A tryptophan, set on a helix near a glutamine and an aspartate, is the landmark of this site on an aminotransferase class I/class II large domain-containing protein. The sequence used here may be just one domain of that protein. The binder is an antibody Fv, and residues are numbered sequentially along each chain, not by an antibody scheme. All structures and outcomes below are computed predictions, and none has been tested by experiment.

Target: MVPLPVQNAMVAALSDESHVQQQSARYQNRRSILMPALTKSGFTIKHSEAGLYIWCTRNEDCWQSVDWFAALGVLVTPGSFYGDPSFIRIALTARDEQIKSVAERISA

Starting Fv: VH: EVQLQQSGPVLVKPGASVKISCKASGYNSFINVTHWVRQSNGKSLEWIGRIHQNYDITSYKHNFKDKASLTVDKSSSTAYMELHSLTSEDSAVYYCARNAFHYWGQGTTLTVSS VL: QAVVTQESALTTSPGETVTLTCRSSTGAITKSNSVNWVQEKPDHLFTGLIAGTSYRLPGVPARFSGSLIGDKAALTITGAQTEDEAIYFCALTINGYRVFGGGTKLTVL

Computed backbone of the complex, before any changes:
Amino acid sequence: MVPLPVQNAMVAALSDESHVQQQSARYQNRRSILMPALTKSGFTIKHSEAGLYIWCTRNEDCWQSVDWFAALGVLVTPGSFYGDPSFIRIALTARDEQIKSVAERISA
Amino acid sequence: EVQLQQSGPVLVKPGASVKISCKASGYNSFINVTHWVRQSNGKSLEWIGRIHQNYDITSYKHNFKDKASLTVDKSSSTAYMELHSLTSEDSAVYYCARNAFHYWGQGTTLTVSS
Amino acid sequence: QAVVTQESALTTSPGETVTLTCRSSTGAITKSNSVNWVQEKPDHLFTGLIAGTSYRLPGVPARFSGSLIGDKAALTITGAQTEDEAIYFCALTINGYRVFGGGTKLTVL
């Protein structure tokens, strides 16, 4: 059973449009930093809308992409885990400084 | 700064299974892919497979797919490789490596002898 | 069935520049092969030097550099030192698997 004050706080949090918009803006900014670097490195981005992740491919085995990123100090998820072995998933949950650093390393 | 400590040498008979451990100390969680490699007497290094530690996702070289099983215990920062149905051809020194082959364990000597 | 080939042995002197090469039987080596260079010192002491073809791993001396030269991958040691005497392996990704070369024994006299 959830106490009444906790229930009211949950309702207030769920109705806070400003918080939702701030989170969306942060992830959109991170996408705008990463997507050009990924494209320059030969990746085609398939899904990047309003999510915490970028779904992309370089038309190679996903573990080849994972190894390439791992060599640059970047951990990404092999698409074979999701049933598509040519894709990778990149999280946008890192701090903005880390996202900028990743973009620089993969563009070099 | 990162050290990988492997379990000690193993002597077993053909047909046995063994489990080799690789424990990280001074661990840094930026790179969570552990590779396993072996070196037979006087020969080149042979890549066995890798495991993505946070998701338990594995990839094996084809000839090791039924020979090796890779697991991780995240709470102890320990990766494991279990080797099955051993033959004398499996006698080698087995290594774990992390961070794109930056850091390596000291090796585990496996001897399969009748 | 890919074969990765390296010089079996090379000799250099302190202060000299030496280049070790790595060649693939499947064709020209590119960035997508994600080349690693690994150093083995006596008693099986392995340390990574280069990842991603040219990325120098943290703590590796600046005299080590990785590159692509023609169809090959290369490890260049600019200003070799006596402690660089070791066996050097390259590894590259071919069809999703890592394949190691046979190793180059570098002697520094």

In the starting model, VH R50 rests against that tryptophan, target W63, and forms a salt bridge with target D67. VH H52 and VH I57 also lie against W63 and reach the neighbouring target strand, L75 to P78, where VH H52 hydrogen bonds to the V76 backbone. VH I31 meets target G73, VL S32 and VL T93 meet target Q64, and VL A51 touches target A71. Each mutant is compared with the baseline, the best design so far.

## Mutant 1: VL T93→R

VL T93→R, in CDR-L3, gives a much poorer predicted binder. The threonine sits against target Q64, whereas with arginine the Fv has no reliable placement on the target. A long, charged side chain probably cannot fit where the compact one does.

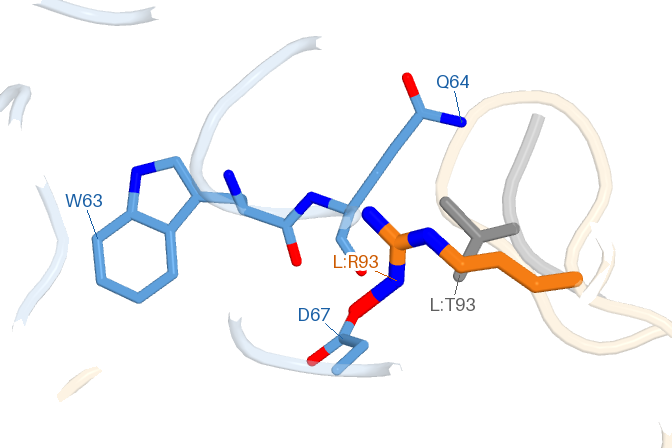
VL T93→R beside target W63, Q64 and D67, with the old side chain in gray, the new one in orange and target residues in blue. Dashes in these pictures mark polar contacts in a single prediction; the description keeps to bonds found in a majority of the models.

## Mutant 2: VH F30→I

With VH F30→I, the Fv is about as good a predicted binder as before. Neither residue makes a lasting contact with the target from this CDR-H1 position, so trading one hydrophobic shape for another seems to matter little. The baseline keeps phenylalanine.

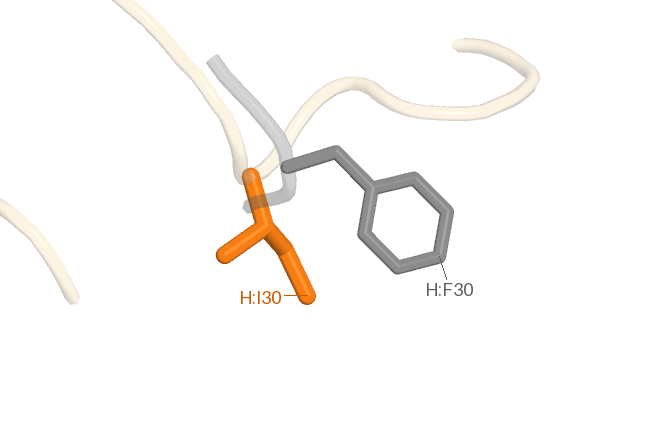
VH F30→I, with no target residue near enough to be drawn.

## Mutant 3: VH R50→D

VH R50→D makes the Fv a far poorer predicted binder. This CDR-H2 arginine lies against target W63 and pairs with target D67, and the mutant finds no dependable binding position. Aspartate is too short to cover the ring in the same way, and it would bring a negative charge toward another negative charge.

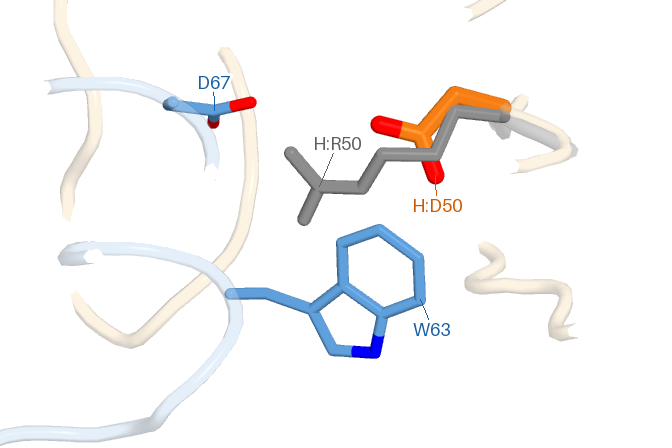
VH R50→D near target W63 and D67, with the mutant laid onto the baseline pose.

## Mutant 4: VL S32→D

The mutant with VL S32→D is a much poorer predicted binder. In CDR-L1, the serine hydrogen bonds to target Q64 through its own backbone, but with aspartate the model cannot settle on a complex. Aspartate has the same backbone groups, so the likely trouble is its added size or charge, perhaps because target E60 is nearby.

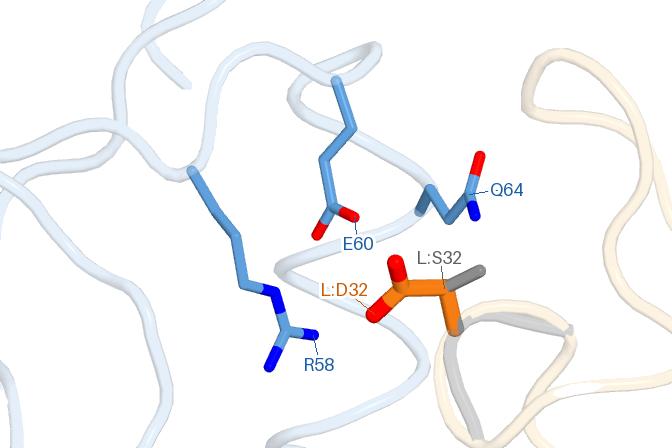
VL S32→D near target R58, E60 and Q64, with the mutant laid onto the baseline pose.

## Mutant 5: VL K31→I

VL K31→I yields a poorer predicted binder. The CDR-L1 lysine has no consistent target contact in the baseline, yet replacing it with a branched hydrophobic residue leaves the docking uncertain. The baseline's contacts do not explain the loss.

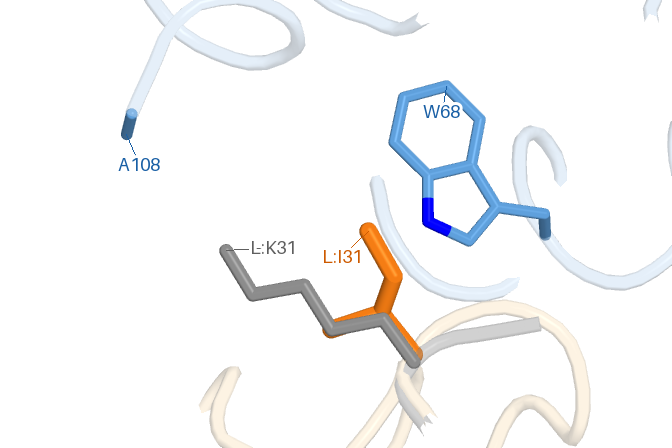
VL K31→I near target W68 and A108, with the mutant laid onto the baseline pose.

## Mutant 6: VL G96→P

After VL G96→P, the Fv is a far poorer predicted binder. The glycine only grazes target D61 and W63, and the proline version has no well-defined fit. With so little direct contact at stake, loop shape is the more plausible cause: glycine allows backbone angles in CDR-L3 that proline's ring forbids.

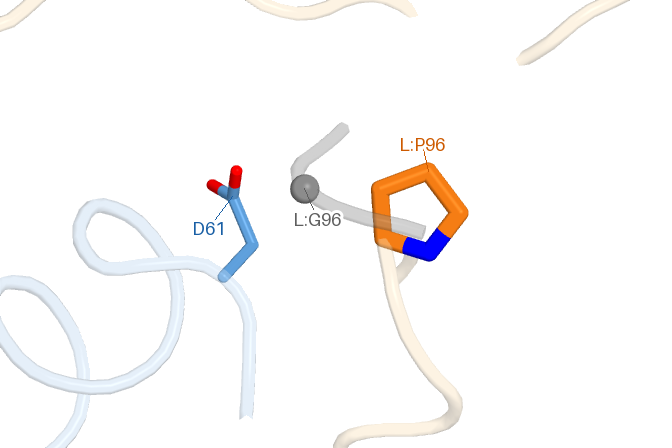
VL G96→P beside target D61.

## Mutant 7: VH R50→S

A much poorer predicted binder results from VH R50→S. Arginine's contacts with target W63 and D67 give way to an unresolved placement. Serine brings no negative charge, so repulsion alone cannot account for the results at this position. Losing arginine's reach and positive charge is a likelier common cause.

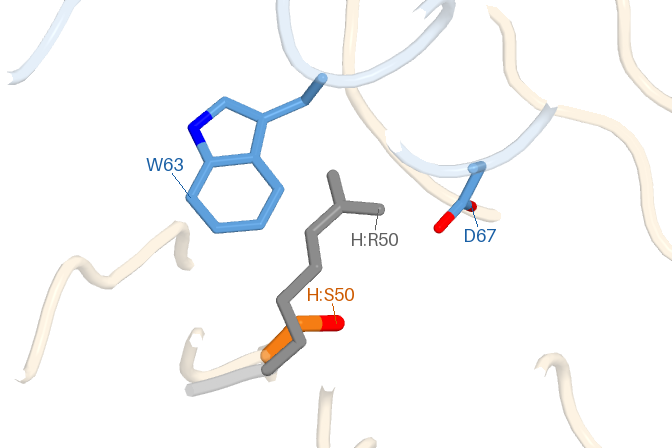
VH R50→S beside target W63 and D67.

## Mutant 8: VH N32→S

VH N32→S is neither a better nor a poorer predicted binder to any clear degree. Both small polar residues just brush target L75 from CDR-H1. Elsewhere, a salt bridge appears between VL R98 and target D67, but it brings no overall gain, and the edit is not kept.

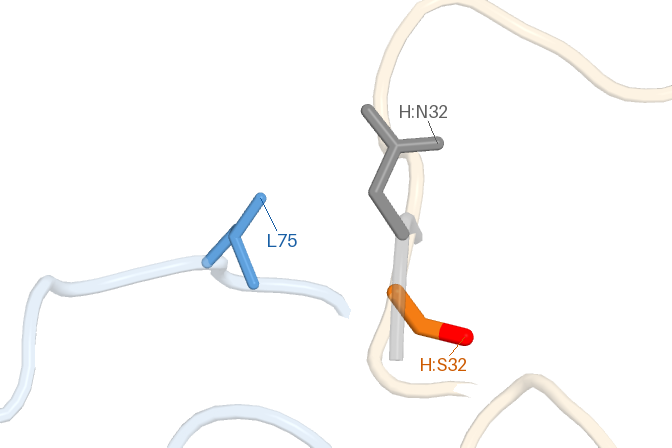
VH N32→S beside target L75.

## Mutant 9: VH R50→Q

Introducing VH R50→Q leaves a poorer predicted binder. Again there is no trustworthy complex in place of the one where arginine engages target W63 and D67. The drop is smaller than with aspartate or serine, possibly because glutamine retains some length and can donate hydrogen bonds. Like them, it cannot form a salt bridge with target D67.

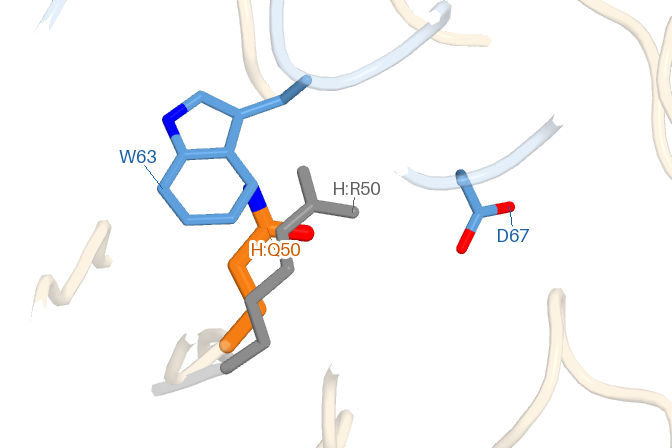
VH R50→Q beside target W63 and D67.

## Mutant 10: VH A100→T

VH A100→T gives a better predicted binder. The CDR-H3 alanine only skims target A70 and A71, while threonine sits firmly against A71. Alanines leave a low patch on the target helix, which a slightly larger side chain plausibly fills.

The Fv also shifts on the target. VH F30 gains contact with target L75, and VH Y55 with target W63 and L75. VH R50 comes away from target W63, and VH H52 loses both its close fit with target L75 and its hydrogen bond to the V76 backbone. The benefit may therefore owe as much to the new seating as to the threonine's own contact. This mutant becomes the baseline.

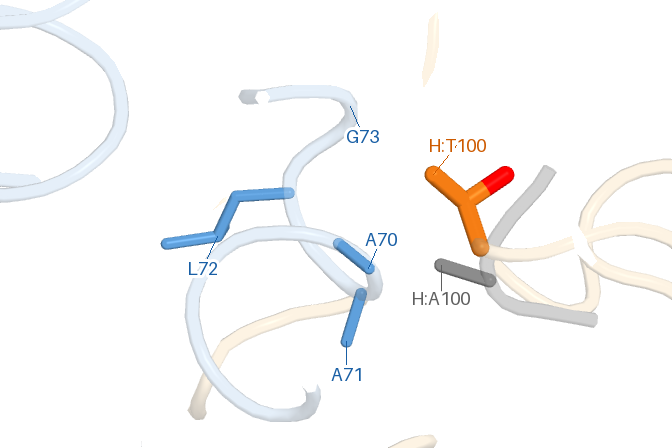
VH A100→T beside target A70, A71, L72 and G73, with the previous binder laid onto the new pose.

## Mutant 11: VH I31→L

With VH I31→L, the Fv is a poorer predicted binder. Isoleucine in CDR-H1 spans target G73, V74 and L75, but leucine keeps only L75. VH F30, N54 and Y55 all lose their hold on that same target leucine. The two side chains are isomers, which suggests that shape matters here: branching close to the backbone may suit the target loop and help seat the neighbouring residues.

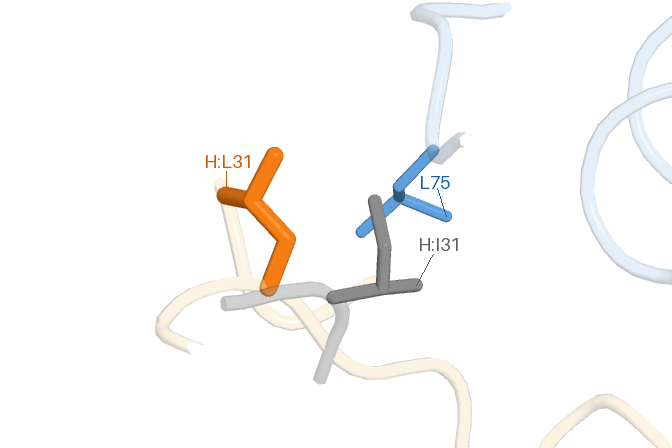
VH I31→L beside target L75, with the baseline binder laid onto the mutant's pose.

## Mutant 12: VL G96→P

VL G96→P, now on the baseline carrying VH T100, again gives a much poorer predicted binder. Here the glycine lightly touches target Q64, and proline once more leaves the Fv without a convincing position. The same result from two different seatings supports the idea that proline distorts CDR-L3.

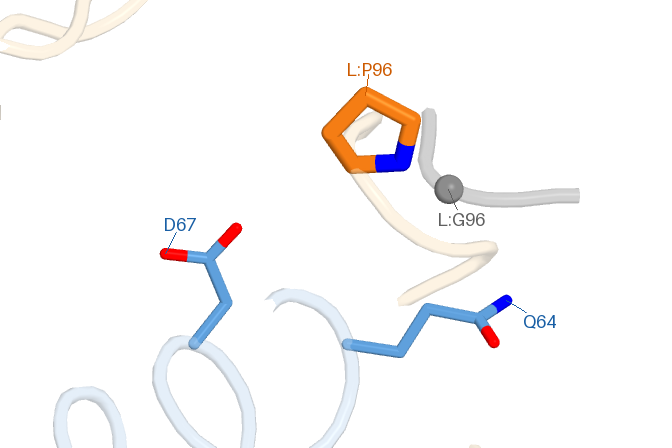
VL G96→P beside target Q64 and D67.

## Mutant 13: VL Y55→F

The edit VL Y55→F produces a poorer predicted binder. In CDR-L2, either ring lies against target L72 and R105, so the contacts do not reveal why. Only the hydroxyl is removed, and it may help through solvation or by holding the loop in shape.

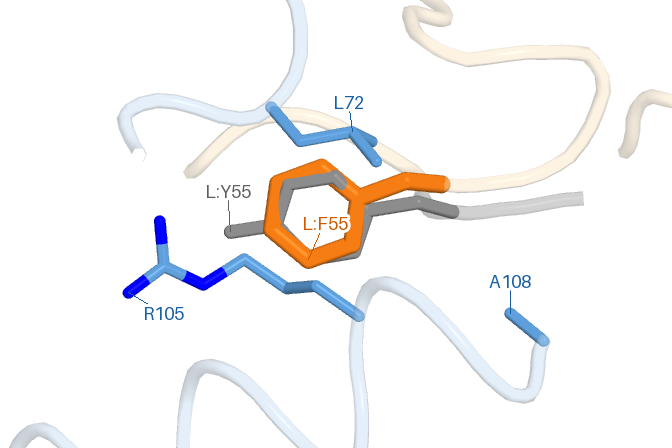
VL Y55→F beside target L72, R105 and A108.

## Mutant 14: VH H52→V

VH H52→V turns the baseline into a far poorer predicted binder. Since the shift, this CDR-H2 histidine makes only glancing contact with target V66, D67, A70 and L75, yet with valine no clear binding mode emerges. Such light contacts hardly account for so large a loss. The flat, polar ring may suit this mixed surface, or support its own loop, in a way that valine cannot.

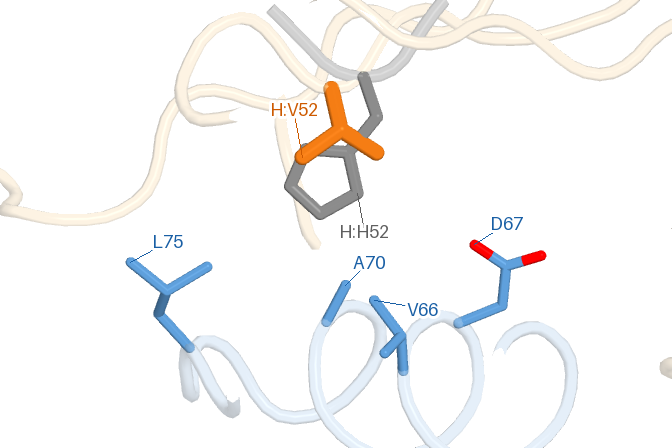
VH H52→V beside target V66, D67, A70 and L75.

## Mutant 15: VL S54→L

Making VL S54→L gives a poorer predicted binder. The CDR-L2 serine hydrogen bonds to the backbone of A108, the last residue of the target sequence, while leucine keeps no regular contact. A small polar residue appears to suit this edge of the site better than a bulky hydrophobic one.

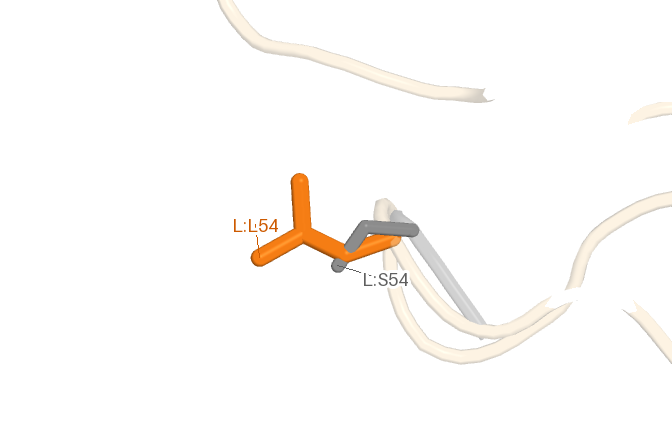
VL S54→L, with the baseline binder laid onto the mutant's pose and no target residue near enough to be drawn.

## Mutant 16: VH F30→Y

VH F30→Y is much the same as the baseline as a predicted binder. Phenylalanine now lies against target L75, and tyrosine does likewise. The ring seems to supply the contact, with the hydroxyl adding nothing evident, and the edit is not carried forward.

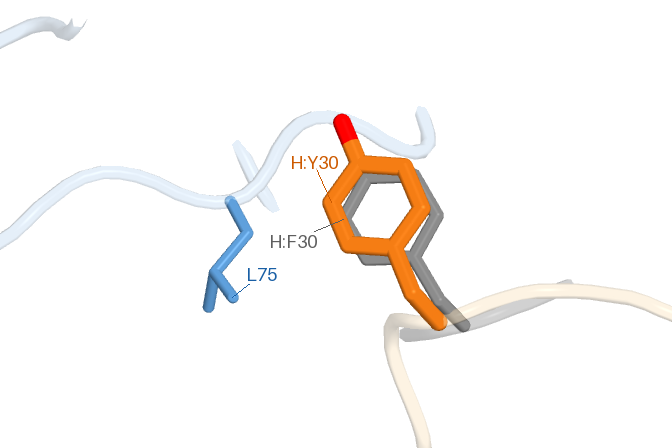
VH F30→Y beside target L75.

## Mutant 17: VH I57→H

With VH I57→H, the Fv is a far better predicted binder. Isoleucine in CDR-H2 offers target W63 only a nonpolar surface, whereas histidine keeps the close contact and adds a hydrogen bond. Tryptophan has both a broad ring and a polar NH, so a small polar ring is a plausible match for it.

Elsewhere, VH I31 gains contact with target A70, and VL S54 loses its hydrogen bond to the target A108 backbone. That bond is evidently dispensable in this arrangement, so leucine's cost at VL 54 may reflect its bulk too. This mutant becomes the baseline.

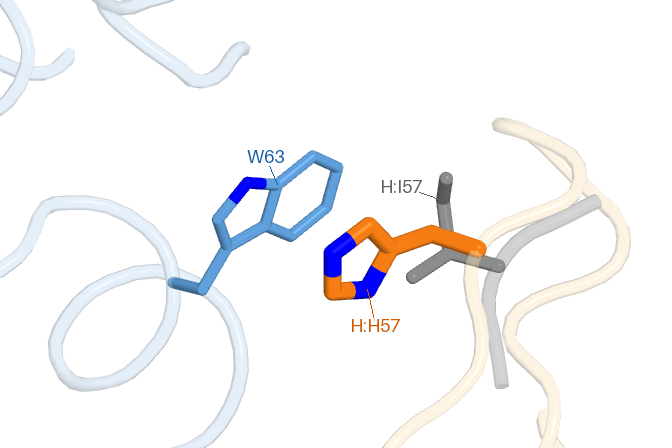
VH I57→H beside target W63.

## The resulting Fv

The best design carries VH A100→T + VH I57→H. It is a far better predicted binder than the starting Fv, and its interface is modelled with confidence.

Final Fv: VH: EVQLQQSGPVLVKPGASVKISCKASGYNSFINVTHWVRQSNGKSLEWIGRIHQNYDHTSYKHNFKDKASLTVDKSSSTAYMELHSLTSEDSAVYYCARNTFHYWGQGTTLTVSS VL: QAVVTQESALTTSPGETVTLTCRSSTGAITKSNSVNWVQEKPDHLFTGLIAGTSYRLPGVPARFSGSLIGDKAALTITGAQTEDEAIYFCALTINGYRVFGGGTKLTVL

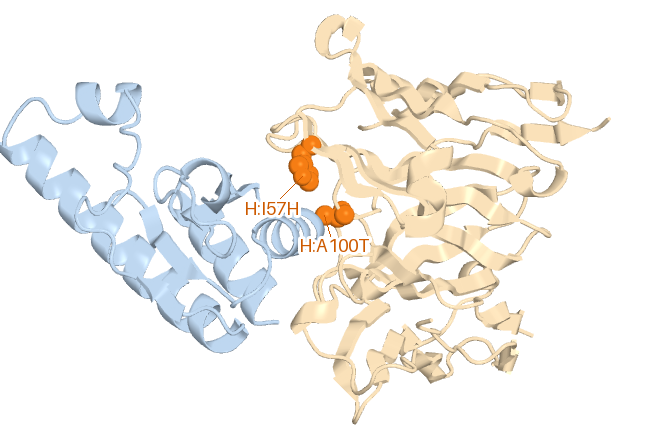
The whole final complex, with the target in pale blue, the binder in pale orange and the side chains that differ from the start as orange spheres.

## What this target wants

The predictions favor a binder that meets the target helix with a polar ring and a positive charge: histidine at VH 57 against W63, and arginine at VH 50 paired with D67. Further along that helix, they favor threonine over alanine at VH 100, where it touches target A71 and L72.

The adjoining target loop and strand take closely fitted hydrophobic and aromatic side chains. Isoleucine at VH 31 covers target A70, G73 and L75. VH Y55 lies across target W63, L75, P78 and F81 and hydrogen bonds to the V76 backbone, while VH N54 also touches L75, though neither position is tested by an edit.

Toward the target's C-terminal end, the models favor tyrosine at VL 55 against L72 and R105, and serine at VL 54 against A108. They also favor lysine at VL 31, which in the final complex hydrogen bonds to the target I106 and S107 backbone and, through its own backbone, to target W68.

The predictions disfavor removing the charge at VH 50, and placing valine at VH 52, proline at VL 96, arginine at VL 93 or aspartate at VL 32. Even conservative edits, such as leucine at VH 31 or phenylalanine at VL 55, weaken predicted binding. VH 30 and VH 32 tolerate the similar side chains tried there, with no predicted gain.